# Mutating a nanobody against an HhH-GPD domain-containing protein

The target was an HhH-GPD domain-containing protein from Candidatus Bathyarchaeota.

Target sequence: MKARKKPNEALDRILSIYPRRWTPNREDPFKALIRTILSQNTNWRNEDKAYRRLEEAISVTPNTISAASFTDIADAIHPAGMYNQRSTIIKEVTKKVLALYDGDLTQVLSKPYPEAREELMKLPGVGKKTADVVLLFNAGKLVLPVDRHIARISKRLGLVPSNADYDTIRLTIEGGTAPENYMDAHIKLIQFGRDVCRAIKPRCGICPISDLCSFPTEAVRNKKSPNETESSLKRRKRAE

Starting nanobody, numbered sequentially along the chain: EVQLVESGGGLVQAGGSLRLSCVASGITVEKAFMAWYRQPPGNERDWVATIFKSFINYADSVKGRFTVSRDNAKNTLYLQMNSLEPEDTATYYCWDFANDIWGQGTLVTVSS

This is the structural model for those sequences.
Amino acid sequence: MKARKKPNEALDRILSIYPRRWTPNREDPFKALIRTILSQNTNWRNEDKAYRRLEEAISVTPNTISAASFTDIADAIHPAGMYNQRSTIIKEVTKKVLALYDGDLTQVLSKPYPEAREELMKLPGVGKKTADVVLLFNAGKLVLPVDRHIARISKRLGLVPSNADYDTIRLTIEGGTAPENYMDAHIKLIQFGRDVCRAIKPRCGICPISDLCSFPTEAVRNKKSPNETESSLKRRKRAE
Amino acid sequence: EVQLVESGGGLVQAGGSLRLSCVASGITVEKAFMAWYRQPPGNERDWVATIFKSFINYADSVKGRFTVSRDNAKNTLYLQMNSLEPEDTATYYCWDFANDIWGQGTLVTVSS
Repeated sequence: MKARKKPNEALDRILSIYPRRWTPNREDPFKALIRTILSQNTNWRNEDKAYRRLEEAISVTPNTISAASFTDIADAIHPAGMYNQRSTIIKEVTKKVLALYDGDLTQVLSKPYPEAREELMKLPGVGKKTADVVLLFNAGKLVLPVDRHIARISKRLGLVPSNADYDTIRLTIEGGTAPENYMDAHIKLIQFGRDVCRAIKPRCGICPISDLCSFPTEAVRNKKSPNETESSLKRRKRAE
Repeated sequence: EVQLVESGGGLVQAGGSLRLSCVASGITVEKAFMAWYRQPPGNERDWVATIFKSFINYADSVKGRFTVSRDNAKNTLYLQMNSLEPEDTATYYCWDFANDIWGQGTLVTVSS
């Protein structure tokens, strides 16, 4: 039992402002892996467009991706950006999936969580977040992946120190969230980070958890006038 | 389909009071994350107040003078505005967060 594993009122409130829209679907694990790679550093709309184009042009299976030319893959995923780098990663991941698992991720995904994540992270371009997304959404593992938005929200709320690493944040958010809500929490926290707790110009005024958050006091004062906001930014830039 | 209809605006003397109404259809006001905004003439919309279940928060400029409330039976959100000042002159909008829907607004003019 982790010391920070109390039900968290702020997280529960965030989940409550969004209609439940996600239901678990079994998606082919390889397709999910490719889609998750395309989501790295890309907005949702461009990610979805790139994946649809790839599926339509080539079909997303280990064999079809392996057989496709680099140029065809790069052209299909162009909307996601960094398409040459990502095409290389997609080809290399596919090669490894064929070589190590005969194109079938099912055995990897059936392993206990620590081992399953370790195995997926052996694949090129697959870090902790990418592995955890696949494990939660496609293997039903009780893990709550931490993306950039979730990390920012967690740090601003004071749930973790500002320098907390991925697994510290993950375990903290998991402890504050009922396991049956991990999928919804992942989606809704990301949406909250896009809509309200934005990286730039957070909407702390309308924020429905501002009474539970230490960040709004500093951010609101720093944003009230250009001078207050400027001095805060200058200190941050110098400390880099 | 979600619709929000504001009413209750008008001309009022400084120091006076008005109560604005926002009648909702297609959502349940009791459970909704909603807000009041206002747009002074020639300016952008400013946040006024937020309500979600028991959580209520106000902009500093209206704290102590404005009160948000609901009538769940009428599915209506209210903004009670007291001690009105000329700078409160604006078109007032209610907003539903989940659907990103605005009403058409109701004009409040505060004269000295």

All structures and changes in binding described here were predicted, not measured.

## F55→Y

Binder F55, in CDR2, lay against target C207, P208 and D211. With tyrosine there, the design came out behind the starting nanobody in the prediction. It could not be placed reliably on the target, but the added hydroxyl may have been hard to accommodate where the ring packed.

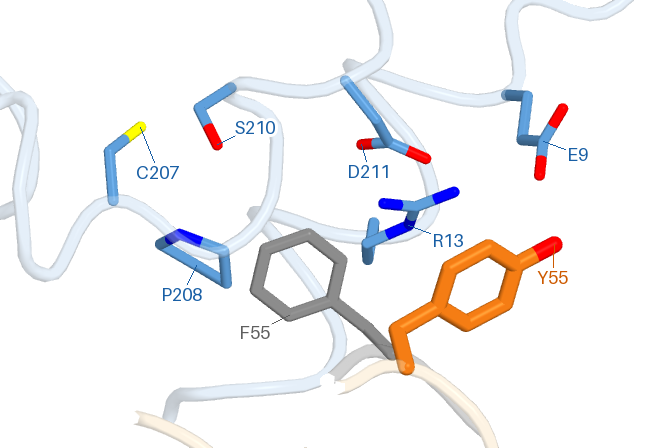
F55→Y laid onto the earlier pose, with the old side chain in gray, the new one in orange and target residues, including C207, P208 and D211, in blue. These views use one predicted model apiece and draw its polar contacts as dashes; the text goes by what most predictions agree on, which may be fewer bonds.

## F97→L

In CDR3, binder F97 touched target I17, Y18, D195 and V196. Leucine fell behind the start in the prediction and gave no dependable pose. Though still hydrophobic, it probably covered this patch less well than a broad, flat ring.

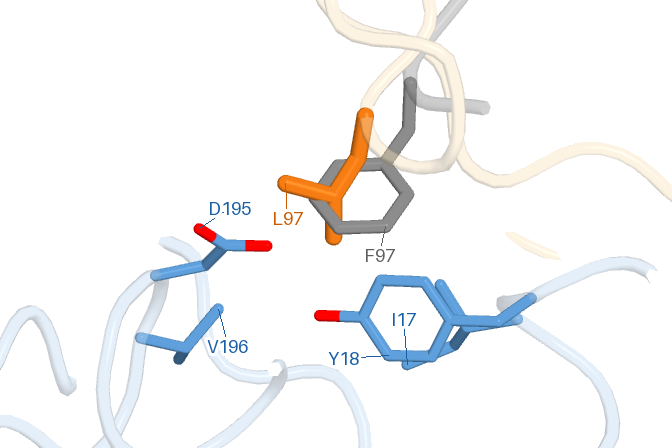
F97→L beside target I17, Y18, D195 and V196.

## F97→I

Isoleucine next replaced the same ring, which bridged target I17 and Y18 to D195 and V196. The prediction put this design behind the start too. Its placement was uncertain, but the two aliphatic replacements together suggested that hydrophobicity alone was not enough here.

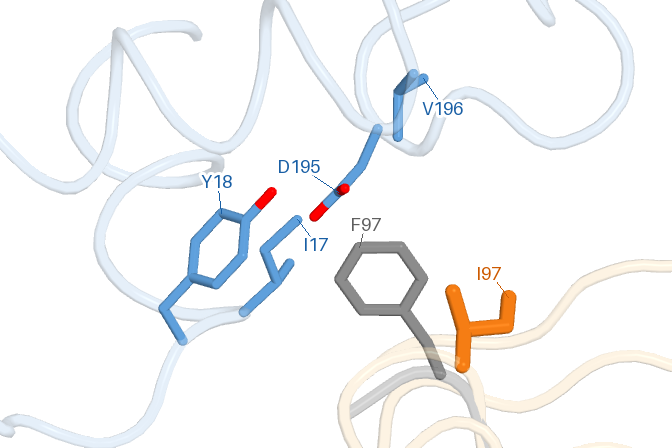
F97→I laid onto the earlier pose, with target I17, Y18, D195 and V196.

## F33→I + N57→A + F97→W

Binder F33, in CDR1, rested on target I17 and P208, while N57 in CDR2 grazed target G205 and S210. Both were mutated along with F97, on its patch around target Y18 and V196. The combination came out behind the start in the prediction, without a trustworthy pose. Tryptophan may have been too bulky, but its effect could not be separated from those of the other mutations.

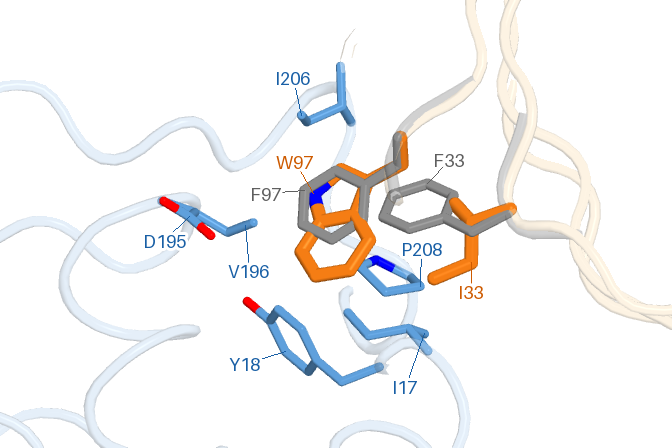
F97→W and F33→I laid onto the earlier pose, among target I17, Y18, D195, V196, I206 and P208.

## K31→D + K53→R + S54→D

Binder K31 in CDR1 and S54 in CDR2 had no lasting contact with the target, and K53 only brushed target S16. This design came out ahead in the prediction and became the best design so far, so all three mutations were carried forward.

R53 still only brushed S16, and neither aspartate found a steady partner. The pose shifted, however, bringing binder T50 against target I206. The more negative charge may have suited a target rich in lysine and arginine, but the mutated residues' contacts did not explain the gain, and none could be credited alone.

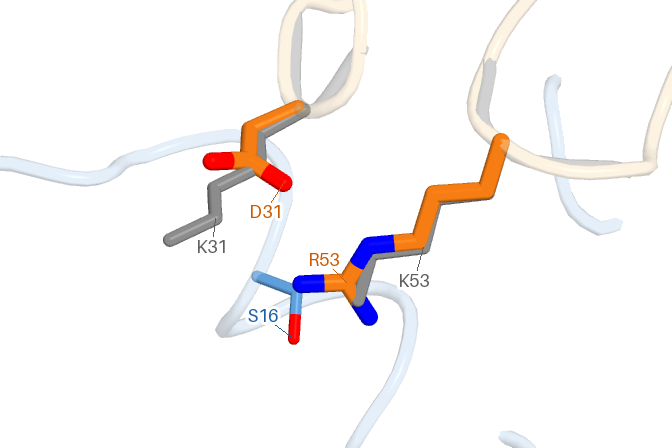
K53→R and K31→D with target S16, the old binder laid onto the new pose.

## T50→V + F52→W + F97→N

In CDR2, binder T50 touched target I206, and F52 lay across target R13, S16, I17 and P208. Binder F97 still covered target I17, Y18, D195 and V196. Mutating all three left the design behind the best so far in the prediction, with no clear binding position. A small polar amide on the largely hydrophobic F97 patch was a plausible cause, though either other mutation could have contributed.

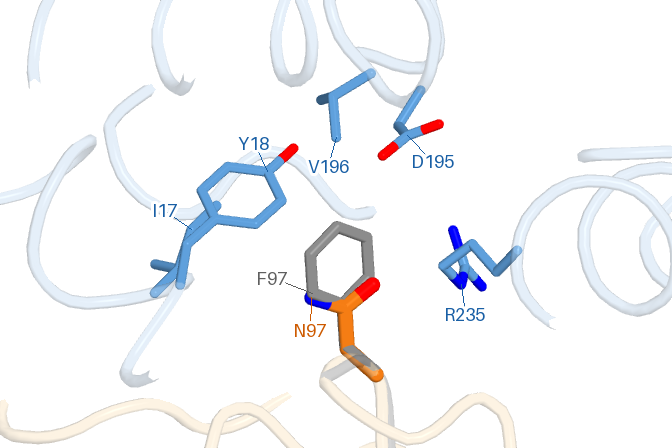
F97→N laid onto the earlier pose, near target I17, Y18, D195 and V196.

## F52→M

Here binder F52 was mutated alone, removing the ring that met target R13, S16, I17 and P208. Methionine trailed the best design so far in the prediction, and its contacts could not be assigned with confidence. A flexible chain probably offered I17 and P208 a less well-defined packing surface than a rigid ring.

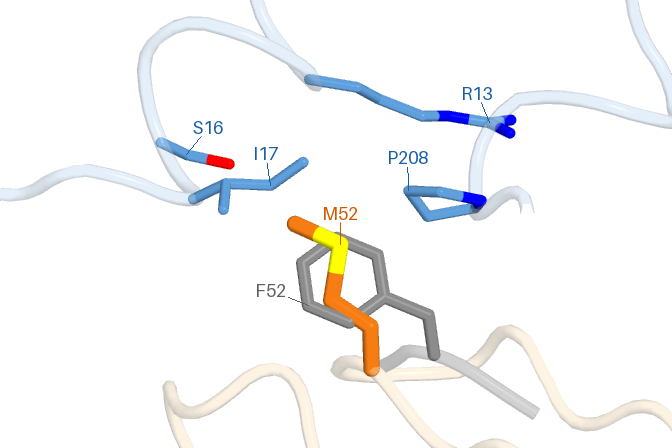
F52→M beside target R13, S16, I17 and P208.

## D100→G

Binder D100, in CDR3, made no persistent contact with the target. In the prediction, glycine landed far behind the best design so far. No reliable pose emerged, and the loss of a direct contact could not account for the result. The aspartate may have supported the loop carrying F97, which glycine would have made more flexible.

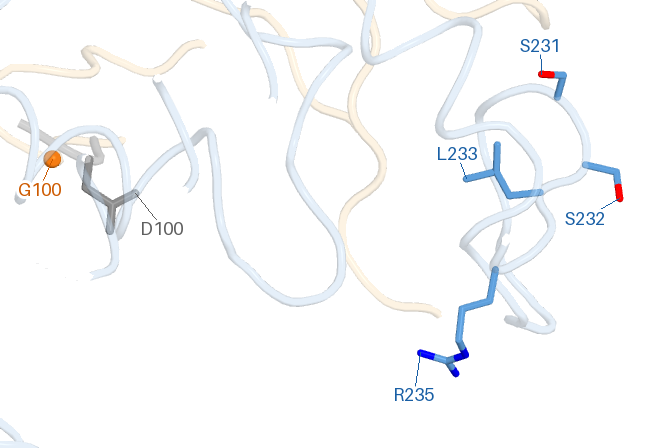
D100→G with target S231, S232, L233 and R235.

## F97→L again

Leucine was tried at binder position 97 in the best design so far, where phenylalanine still met target I17, Y18, D195 and V196. This time it came out far behind in the prediction, again lacking a credible pose. The mutations carried forward had apparently not eased the dependence on this ring.

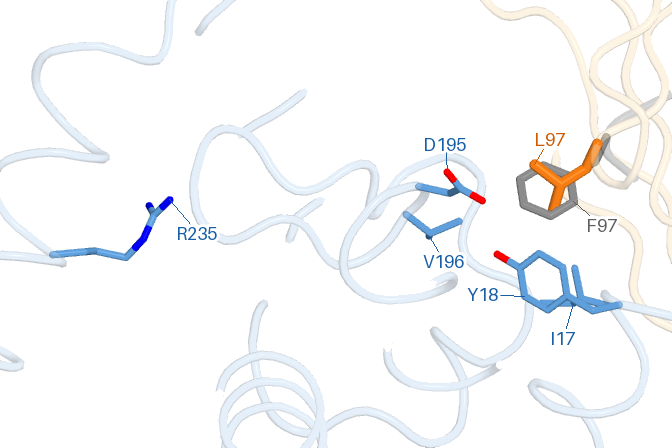
F97→L with target I17, Y18, D195, V196 and R235.

## A98→I

The methyl group of binder A98, in CDR3, touched target P19. Isoleucine moved the design far ahead in the prediction and was kept in the new best design so far.

The pose shifted, and I98 settled against target I17 and Y18. The larger branched side chain probably buried hydrophobic surface that alanine could not reach, extending the patch covered by neighboring F97.

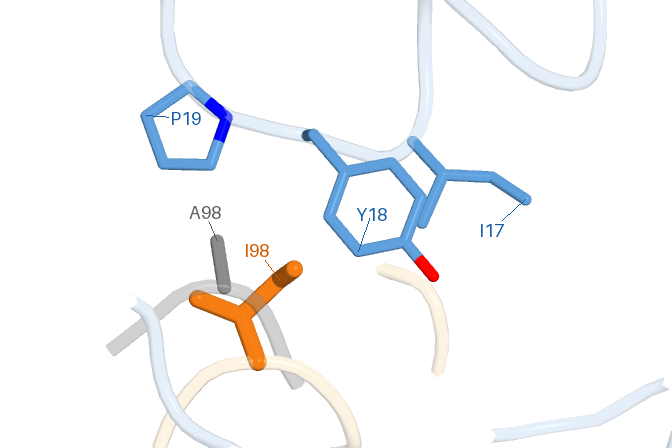
A98→I beside target I17, Y18 and P19.

## F52→V

Valine replaced binder F52, which still spanned target R13, S16, I17 and P208. The prediction placed it far behind the best design so far and left its pose unresolved. Valine was probably too short to span these residues, and like methionine it lacked a flat aromatic face.

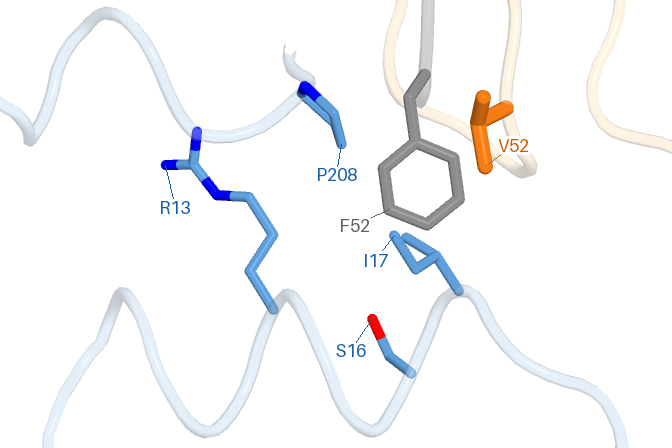
F52→V facing target R13, S16, I17 and P208.

## D100→N

Binder D100, still without a steady target partner, became asparagine, which is similar in shape but uncharged. This design finished behind the best so far in the prediction. N100 had no regular partner either, so contacts offered no explanation. Since both glycine and asparagine removed the carboxylate, that group may have mattered for loop shape or longer-range electrostatics.

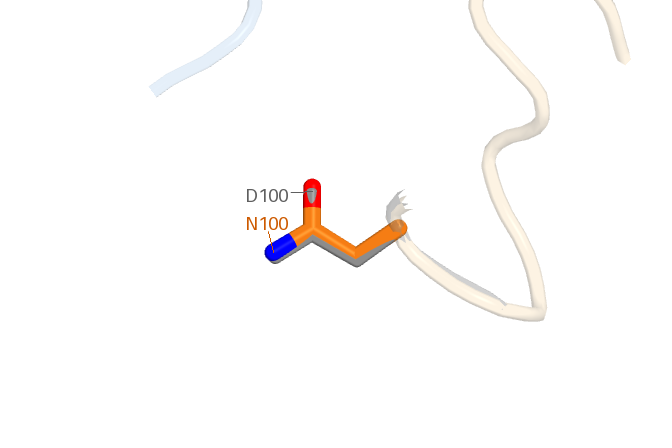
D100→N, with the old binder laid onto the new pose and no target residue close enough to draw.

## F33→L

By this point, binder F33 touched target I17, I206 and P208. Leucine came out ahead in the prediction and was carried forward in the best design so far.

L33 kept I17 and P208 but gave up I206, and the pose shifted. Binder N57 gained a hydrogen bond to the backbone of target G205, and binder F97 reached target I206. In exchange, framework W47 of the binder lost its packing against I206, and binder T50 lost a hydrogen bond to that residue's backbone. The smaller hydrophobic side chain may have let the binder seat more favorably around G205 and I206.

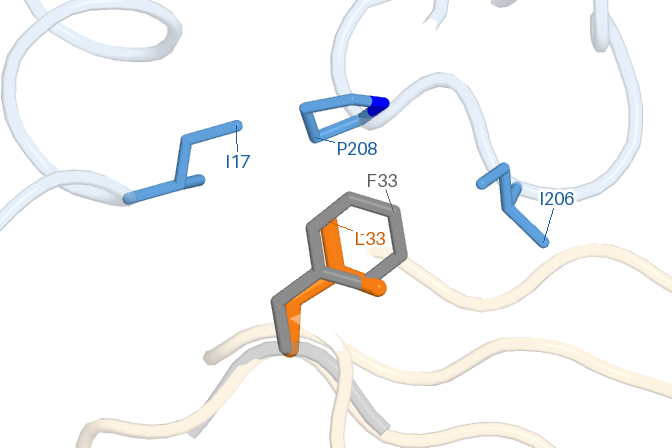
F33→L near target I17, I206 and P208, the old binder laid onto the new pose.

## D31→S + L33→W + I98→A

Binder D31 had no stable target contact, L33 sat against target I17 and P208, and I98 now lay on target Y18 and P19. Together, these mutations dropped the design far behind the best so far in the prediction, with no convincing pose. Restoring alanine reversed an earlier favorable mutation, and tryptophan may have crowded position 33, but the share due to each mutation was unknown.

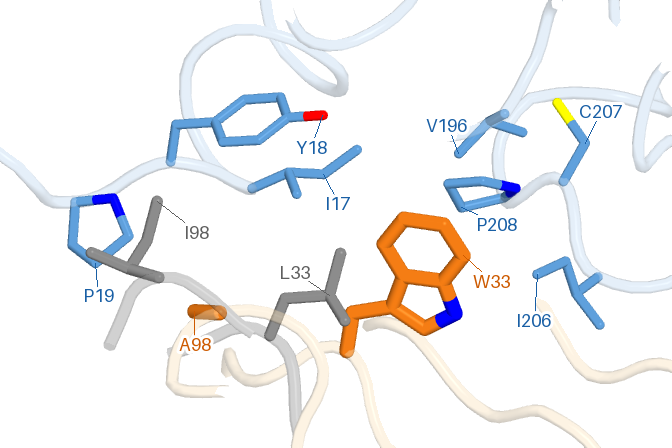
L33→W and I98→A among target residues including I17, Y18, P19, I206 and P208.

## The resulting design

The best design overall carried K31→D + F33→L + K53→R + S54→D + A98→I. It came out far ahead of the start in the prediction, with a confidently modelled interface.

Final sequence: EVQLVESGGGLVQAGGSLRLSCVASGITVEDALMAWYRQPPGNERDWVATIFRDFINYADSVKGRFTVSRDNAKNTLYLQMNSLEPEDTATYYCWDFINDIWGQGTLVTVSS

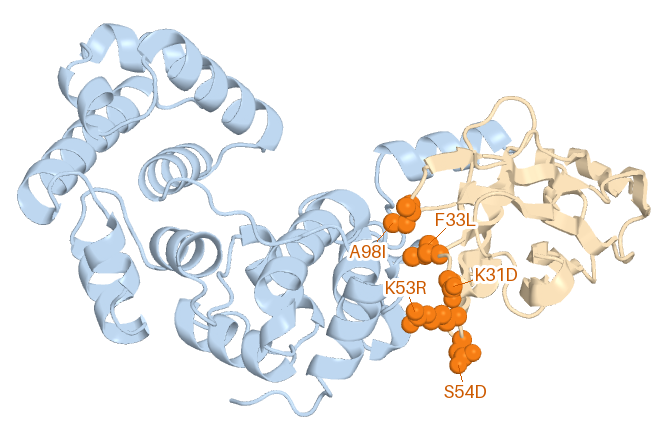
The whole final complex, with the target in pale blue, the binder in pale orange and side chains that differ from the start as orange spheres.

## What the predictions favored

The predictions favored well-fitted hydrophobic side chains over two target stretches, S16 to P19 and G205 to D211, plus nearby D195 and V196. Phenylalanine was preferred to every replacement tried at binder positions 52, 55 and 97. Size mattered in both directions: isoleucine was favored over alanine at binder position 98, against target Y18 and P19, but leucine over phenylalanine at 33, against target I17 and P208.

Around this core, binder W47 rested on target G205, and binder W95 and T50 on target I206. Binder T50 and N57 both hydrogen-bonded to the G205 backbone in the final model, suggesting a role for small polar side chains, though none of these supporting positions was tested alone. The predictions also favored keeping binder D100 despite its lack of steady contact, and favored D31, R53 and D54 as a set.

They argued against aliphatic replacements for binder F52 or F97, a hydroxyl on F55 and loss of the D100 carboxylate. Tryptophan at 33, 52 or 97 appeared only in designs that came out behind, though always alongside other mutations.